# A minibinder against a Pseudomonas DUF7693 domain-containing protein

The starting design was a 64-residue, three-helix minibinder set against a largely helical surface of a DUF7693 domain-containing protein from Pseudomonas. The target sequence may represent only one domain of that protein.

Target sequence: MTALLTARDVCQRLREAALGVLMFNRSETPADTGLVAVDIEGWRLLLDVEGGRLHHCEQCRCPDGREWHFNSRYGTDPVNLLSTWELAQIENLLKH

Starting design: MSEEEIRALAERDARSLADYVRYAATHYGESKEDIIERIFRRMREVGADPRYVEYVYRILRSLL

Every structure and binding effect described here was computed, not measured.

Helix 1 of the binder supplied the polar contacts. Its D19 formed salt bridges with target R8 and R15 and a hydrogen bond with target Q12. Binder D13 hydrogen-bonded to target T84, binder S16 to target R15 and the backbone of target L81 and S83, and binder Y28 to target E16. On the same helix, L9, L17, Y20 and Y23 added packing.

The other helices met two large target side chains. Binder I39 and R42 lay against target L19, while binder R42, M43, V46 and Y52 gathered around target W85. Each round mutated the working design, meaning the best design so far, and was judged against it.

## Round 1: L17M

Binding was evaluated for L17M, which was predicted neither to help nor to hurt. The leucine, on binder helix 1, had rested against target E86. Methionine leaned on target W85 instead, and binder V46 lost its contact with that ring. The flexible side chain seemed to trade one packing arrangement for another of similar worth, and leucine stayed.

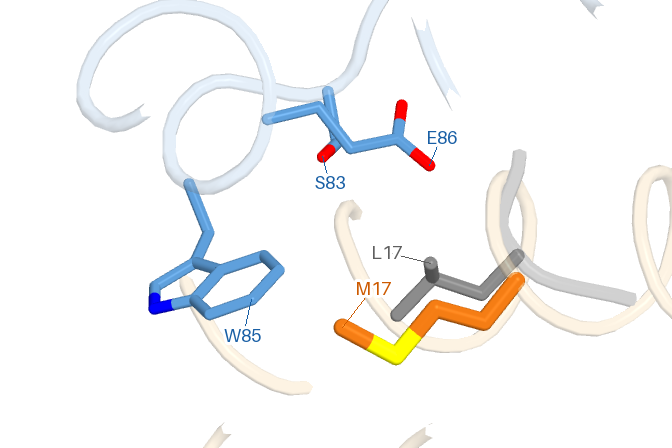
L17M beside target S83, W85 and E86, with the old side chain in gray, the new one in orange and target residues in blue. Here and below, any dashes link polar atoms that lie close in one sampled model; the text counts only contacts that most of the models share.

## Round 2: I39L

When I39L was introduced, the modelled complex was about as tight as before. Isoleucine on binder helix 2 had touched target L19, but the leucine variant could not be placed reliably. Similar size and hydrophobicity may explain the tolerance, although no contacts could confirm this. The mutation was not kept.

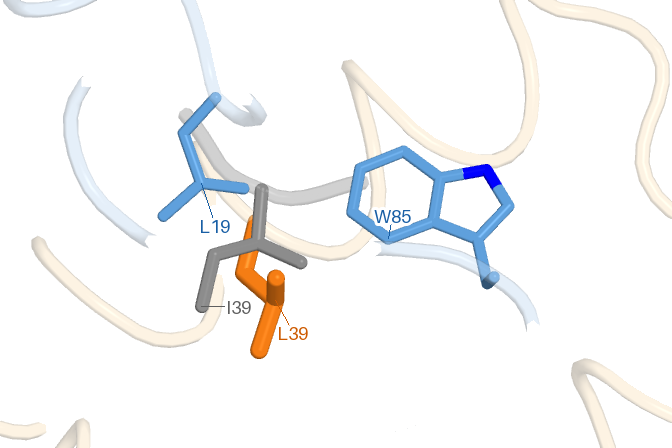
I39L near target L19 and W85.

## Round 3: Y23N

The Y23N variant was predicted to engage the target less strongly than the working design did. The tyrosine on helix 1 had lain against target Q12, and the variant's position was uncertain. A short, polar asparagine probably could not replace the broad surface of an aromatic ring. Tyrosine was retained.

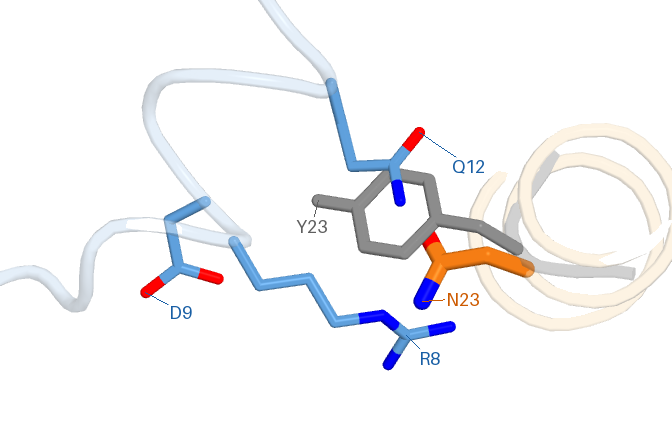
Y23N, overlaid on the earlier design's pose, with target R8, D9 and Q12.

## Round 4: L9I

L9I was expected to leave binding essentially unchanged. Leucine on helix 1 had packed against target T84, whereas isoleucine only grazed it. A looser fit was apparently acceptable with a hydrophobic side chain of the same size. The working design kept leucine.

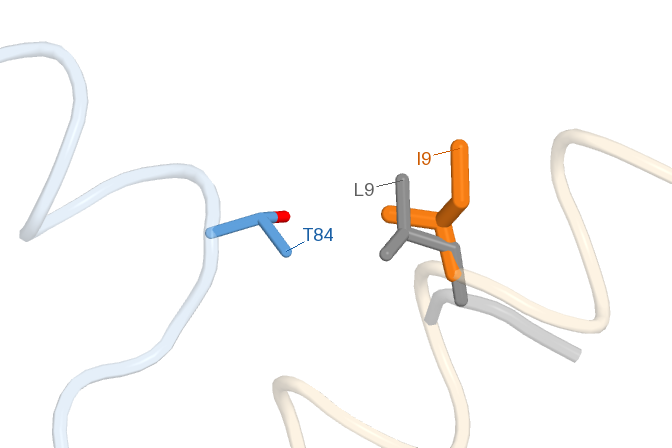
L9I next to target T84.

## Round 5: Y23T and R42W

For Y23T together with R42W, computed binding was lower. Binder Y23 had contacted target Q12, and binder R42, on helix 2, had spanned target L19 and W85. No dependable arrangement emerged for the double mutant, and it was discarded. Loss of the tyrosine ring would be consistent with round 3, but the bulky tryptophan might also have fitted poorly, and the effects could not be separated.

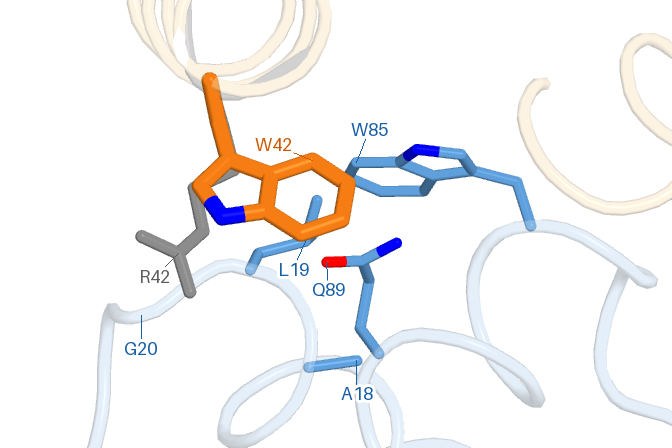
R42W, overlaid on the earlier design's pose, with target A18, L19, G20, W85 and Q89.

## Round 6: Y20F

When introduced into this binder, Y20F impaired predicted binding. The helix 1 tyrosine had lain across target R15, E16 and L19, and where the phenylalanine variant sat was unresolved. Only a hydroxyl group had been removed, which suggested that a polar tip suited this partly charged patch. Tyrosine remained.

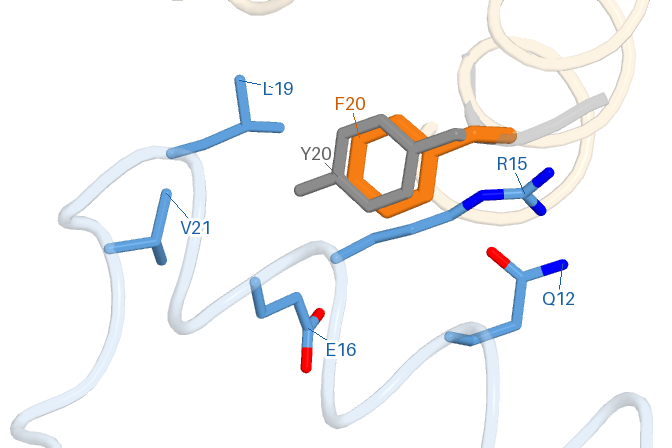
Y20F, superimposed on the earlier design's pose, among target Q12, R15, E16, L19 and V21.

## Round 7: D13H

D13H was evaluated and found to hurt modelled binding. The aspartate on helix 1 had touched target S83 and hydrogen-bonded to both the backbone and the side chain of target T84. A small carboxylate is well suited to such a site at the start of a helix, where backbone NH groups are exposed. Histidine probably could not reproduce that geometry, though its placement was too uncertain to tell. Aspartate was kept.

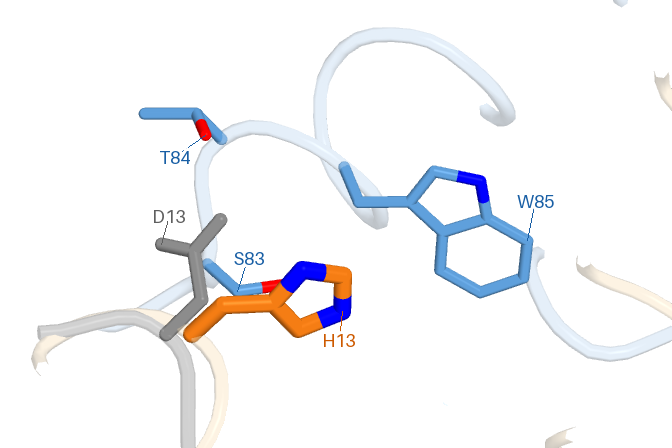
D13H, superimposed on the earlier design's pose, facing target S83, T84 and W85.

## Round 8: L17Q

With L17Q, the predicted complex was weaker. Binder L17 had packed against target E86, and the variant had no well-defined position on the target. Since methionine had been tolerated, the likely difficulty was the polarity of glutamine, whose amide is costly to bury without partners. The mutation was dropped.

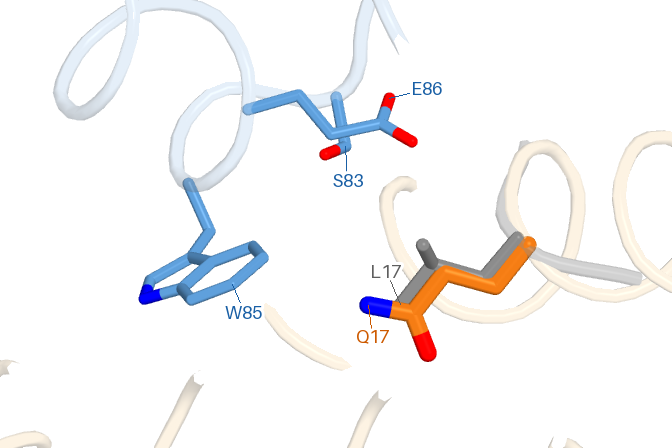
L17Q, overlaid on the earlier design's pose, with target S83, W85 and E86.

## Round 9: S16A

The S16A variant was computed to engage the target more strongly than the working design did. Serine on helix 1 had hydrogen-bonded to target R15 and to the backbone of target L81 and S83. Alanine gave up those side-chain bonds, while keeping its own backbone hydrogen bond to target R15 and its packing against target S83.

The contacts alone did not explain the gain. A buried hydroxyl may barely repay the cost of leaving water, and alanine generally stabilizes a helix better than serine. S16A entered the working design.

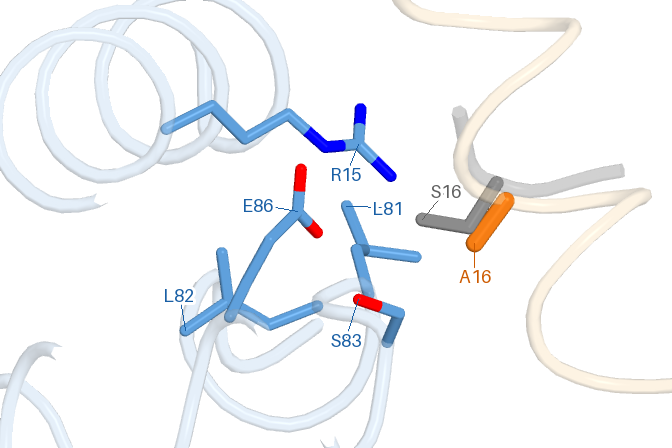
S16A amid target R15, L81, L82, S83 and E86.

## Round 10: M43I

The prediction for M43I was that it weakened binding. Methionine on helix 2 had rested on target W85, and the variant could not be positioned with confidence. Isoleucine, shorter and branched near the backbone, may have been less able to adapt to the indole ring. Methionine stayed.

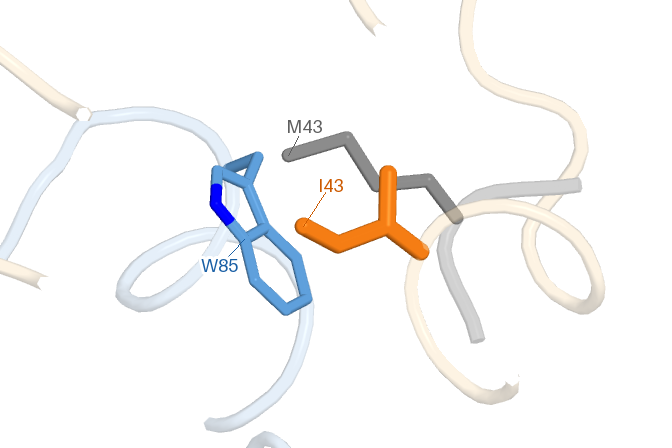
M43I beside target W85.

## Round 11: E33R

For E33R, predicted binding held steady. Neither glutamate nor arginine at this helix 2 position made lasting contact with the target, which probably explained why even a charge reversal mattered so little. It was not carried forward.

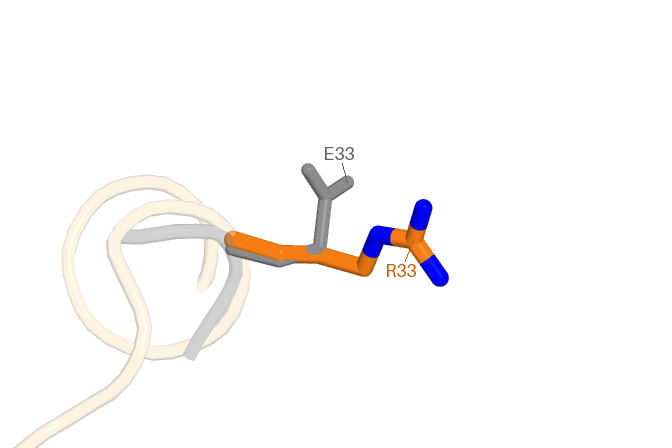
E33R, with no target residue near enough to be drawn.

## Round 12: R38F and L64I

Introduced together, R38F and L64I greatly improved predicted binding. Arginine on helix 2 had only brushed target L19 and V21, whereas phenylalanine packed against both. Binder Y20 also gained a hydrogen bond to target E16, in keeping with the value of its hydroxyl suggested by round 6. Position 64, at the binder's C-terminus, had no persistent target contact before or after.

Covering hydrophobic side chains with an aromatic ring was a plausible source of the gain, but neither mutation was tested alone, so the credit belonged to the pair. Both joined S16A in the working design.

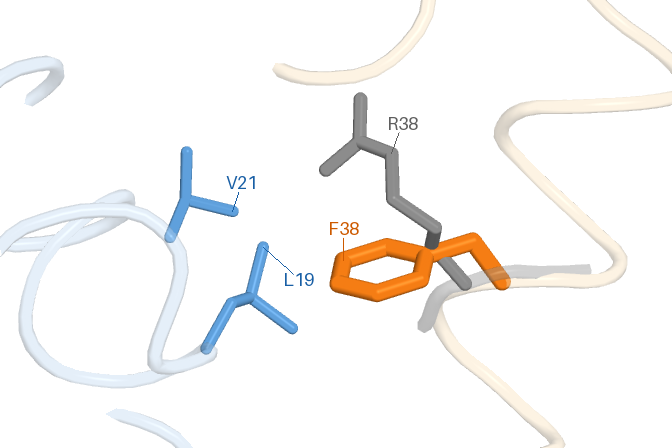
R38F with target L19 and V21.

## Round 13: L9G

Binding was evaluated for L9G, which was predicted to hurt it severely. Binder L9 had packed against target T84, and glycine made no stable contact. Isoleucine had been tolerated earlier while scarcely reaching that threonine, so lost packing was perhaps only part of the cost. Glycine may also have destabilized helix 1. Leucine was retained.

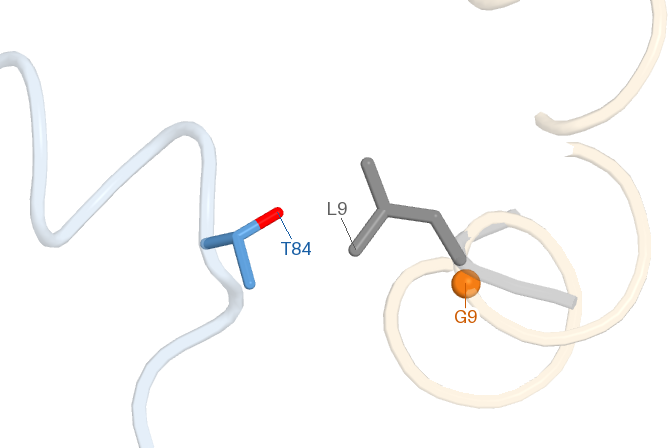
L9G opposite target T84.

## Round 14: M43I

When M43I was introduced into the updated working design, the modelled complex was much weaker. Isoleucine still touched target W85, as methionine had. Elsewhere, binder L17 lost its packing against target E86, and binder R12 gained a hydrogen bond to the backbone of target L82.

These shifts hinted that the branched side chain altered how the binder sat, though they did not fully explain so large a loss. As in round 10, methionine was kept.

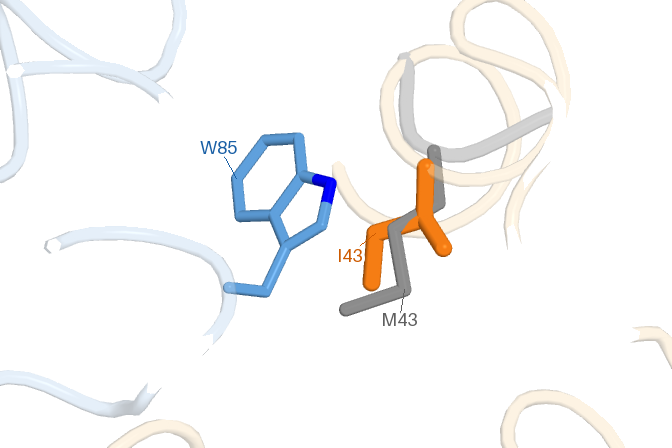
M43I next to target W85.

## Round 15: L17M

Made on the current background, the L17M variant was predicted to engage the target about as strongly as the working design did. Leucine's packing against target E86 gave way to glancing contacts with target S83 and W85. Taken with rounds 1 and 8, this suggested that nonpolar character mattered more here than a particular partner. Leucine again stayed.

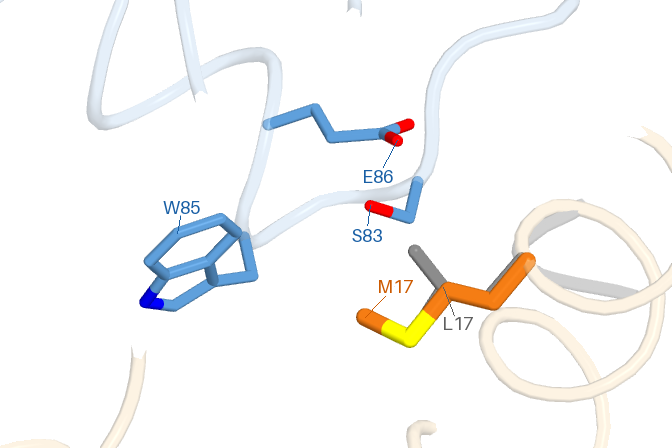
L17M near target S83, W85 and E86.

## Round 16: V46S

V46S was expected to strengthen binding. Valine on helix 2 had simply packed against target W85, while serine kept that contact and added a hydrogen bond to it. Tryptophan carries an NH group on its otherwise nonpolar ring system, and a small hydroxyl can pair with it.

Binder R12 also gained hydrogen bonds to the backbone of target N80 and L82, so part of the benefit may have arisen away from the mutation. V46S was carried forward.

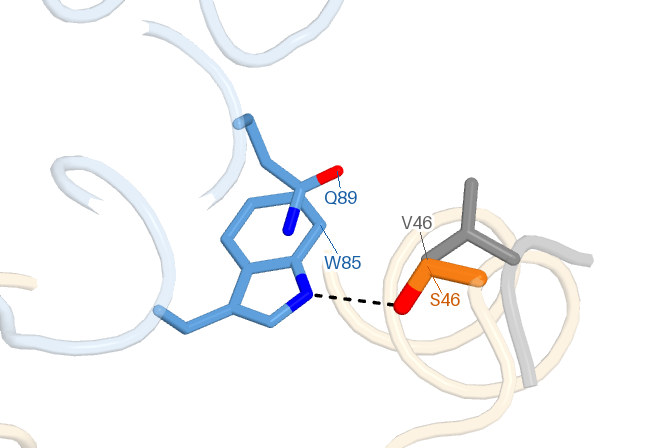
V46S with target W85 and Q89.

## Round 17: S46G

For S46G, computed binding was lower. Glycine lost both the hydrogen bond and the packing with target W85, and binder R12 lost its bond to the backbone of target N80. Serine's advantage therefore seemed to involve more than small size, though glycine may also have loosened helix 2. Serine was retained.

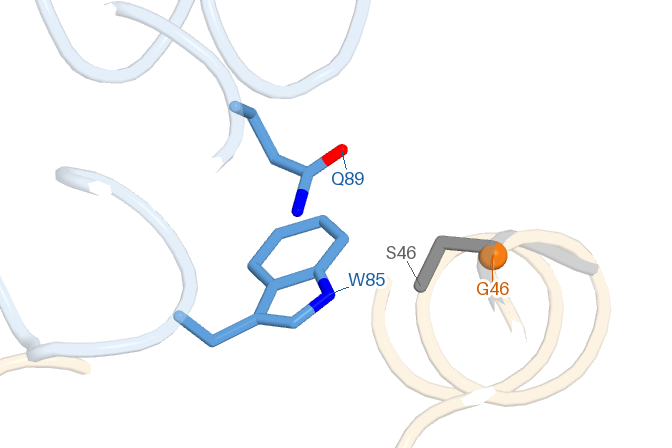
S46G with target W85 and Q89.

## The final design

The best design overall came from round 16 and carried S16A, R38F, V46S and L64I. It was predicted to bind far better than the starting design, and its interface was modelled with confidence.

Final design: MSEEEIRALAERDARALADYVRYAATHYGESKEDIIEFIFRRMRESGADPRYVEYVYRILRSLI

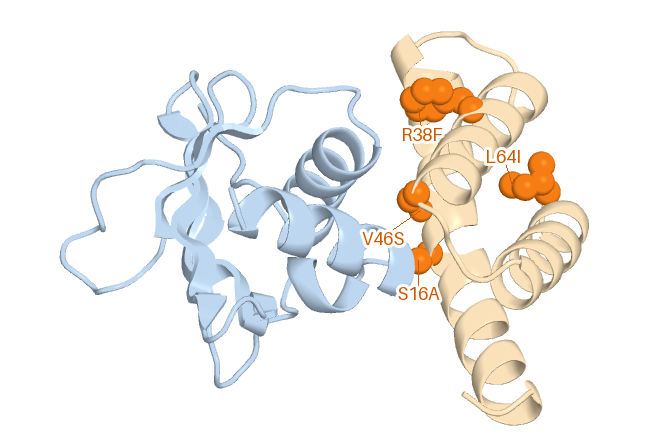
The whole final complex, with the target in pale blue, the binder in pale orange and the side chains that differ from the start as orange spheres.

## What this target wants from a binder

Along binder helix 1, the predictions favored aspartate at position 13 to pair with target T84, alanine at 16 against target S83, and sizeable nonpolar side chains at 9 and 17. They favored tyrosine at binder position 20, where it could both pack and hydrogen-bond to target E16, and at 23, against target Q12. Binder D19 paired with target R8 and R15, binder Y28 with target E16, and binder R12 with the backbone of target N80 and L82, although none of these binder positions was varied.

Along helix 2, the favored design covered target L19 and V21 with phenylalanine at binder position 38, adopted together with L64I, and either isoleucine or leucine served at 39. Around target W85, the predictions preferred a flexible methionine at binder position 43 and a small hydrogen-bonding serine at 46, with binder R42 and Y52 completing the packing.

The changes they disfavored in the binder were glycine at 9 or 46, histidine at 13, a polar amide at 17, loss of the hydroxyl at 20, a small polar residue at 23 and branched isoleucine at 43. Tryptophan at 42 remained in doubt, having appeared only in a pair that lowered predicted binding.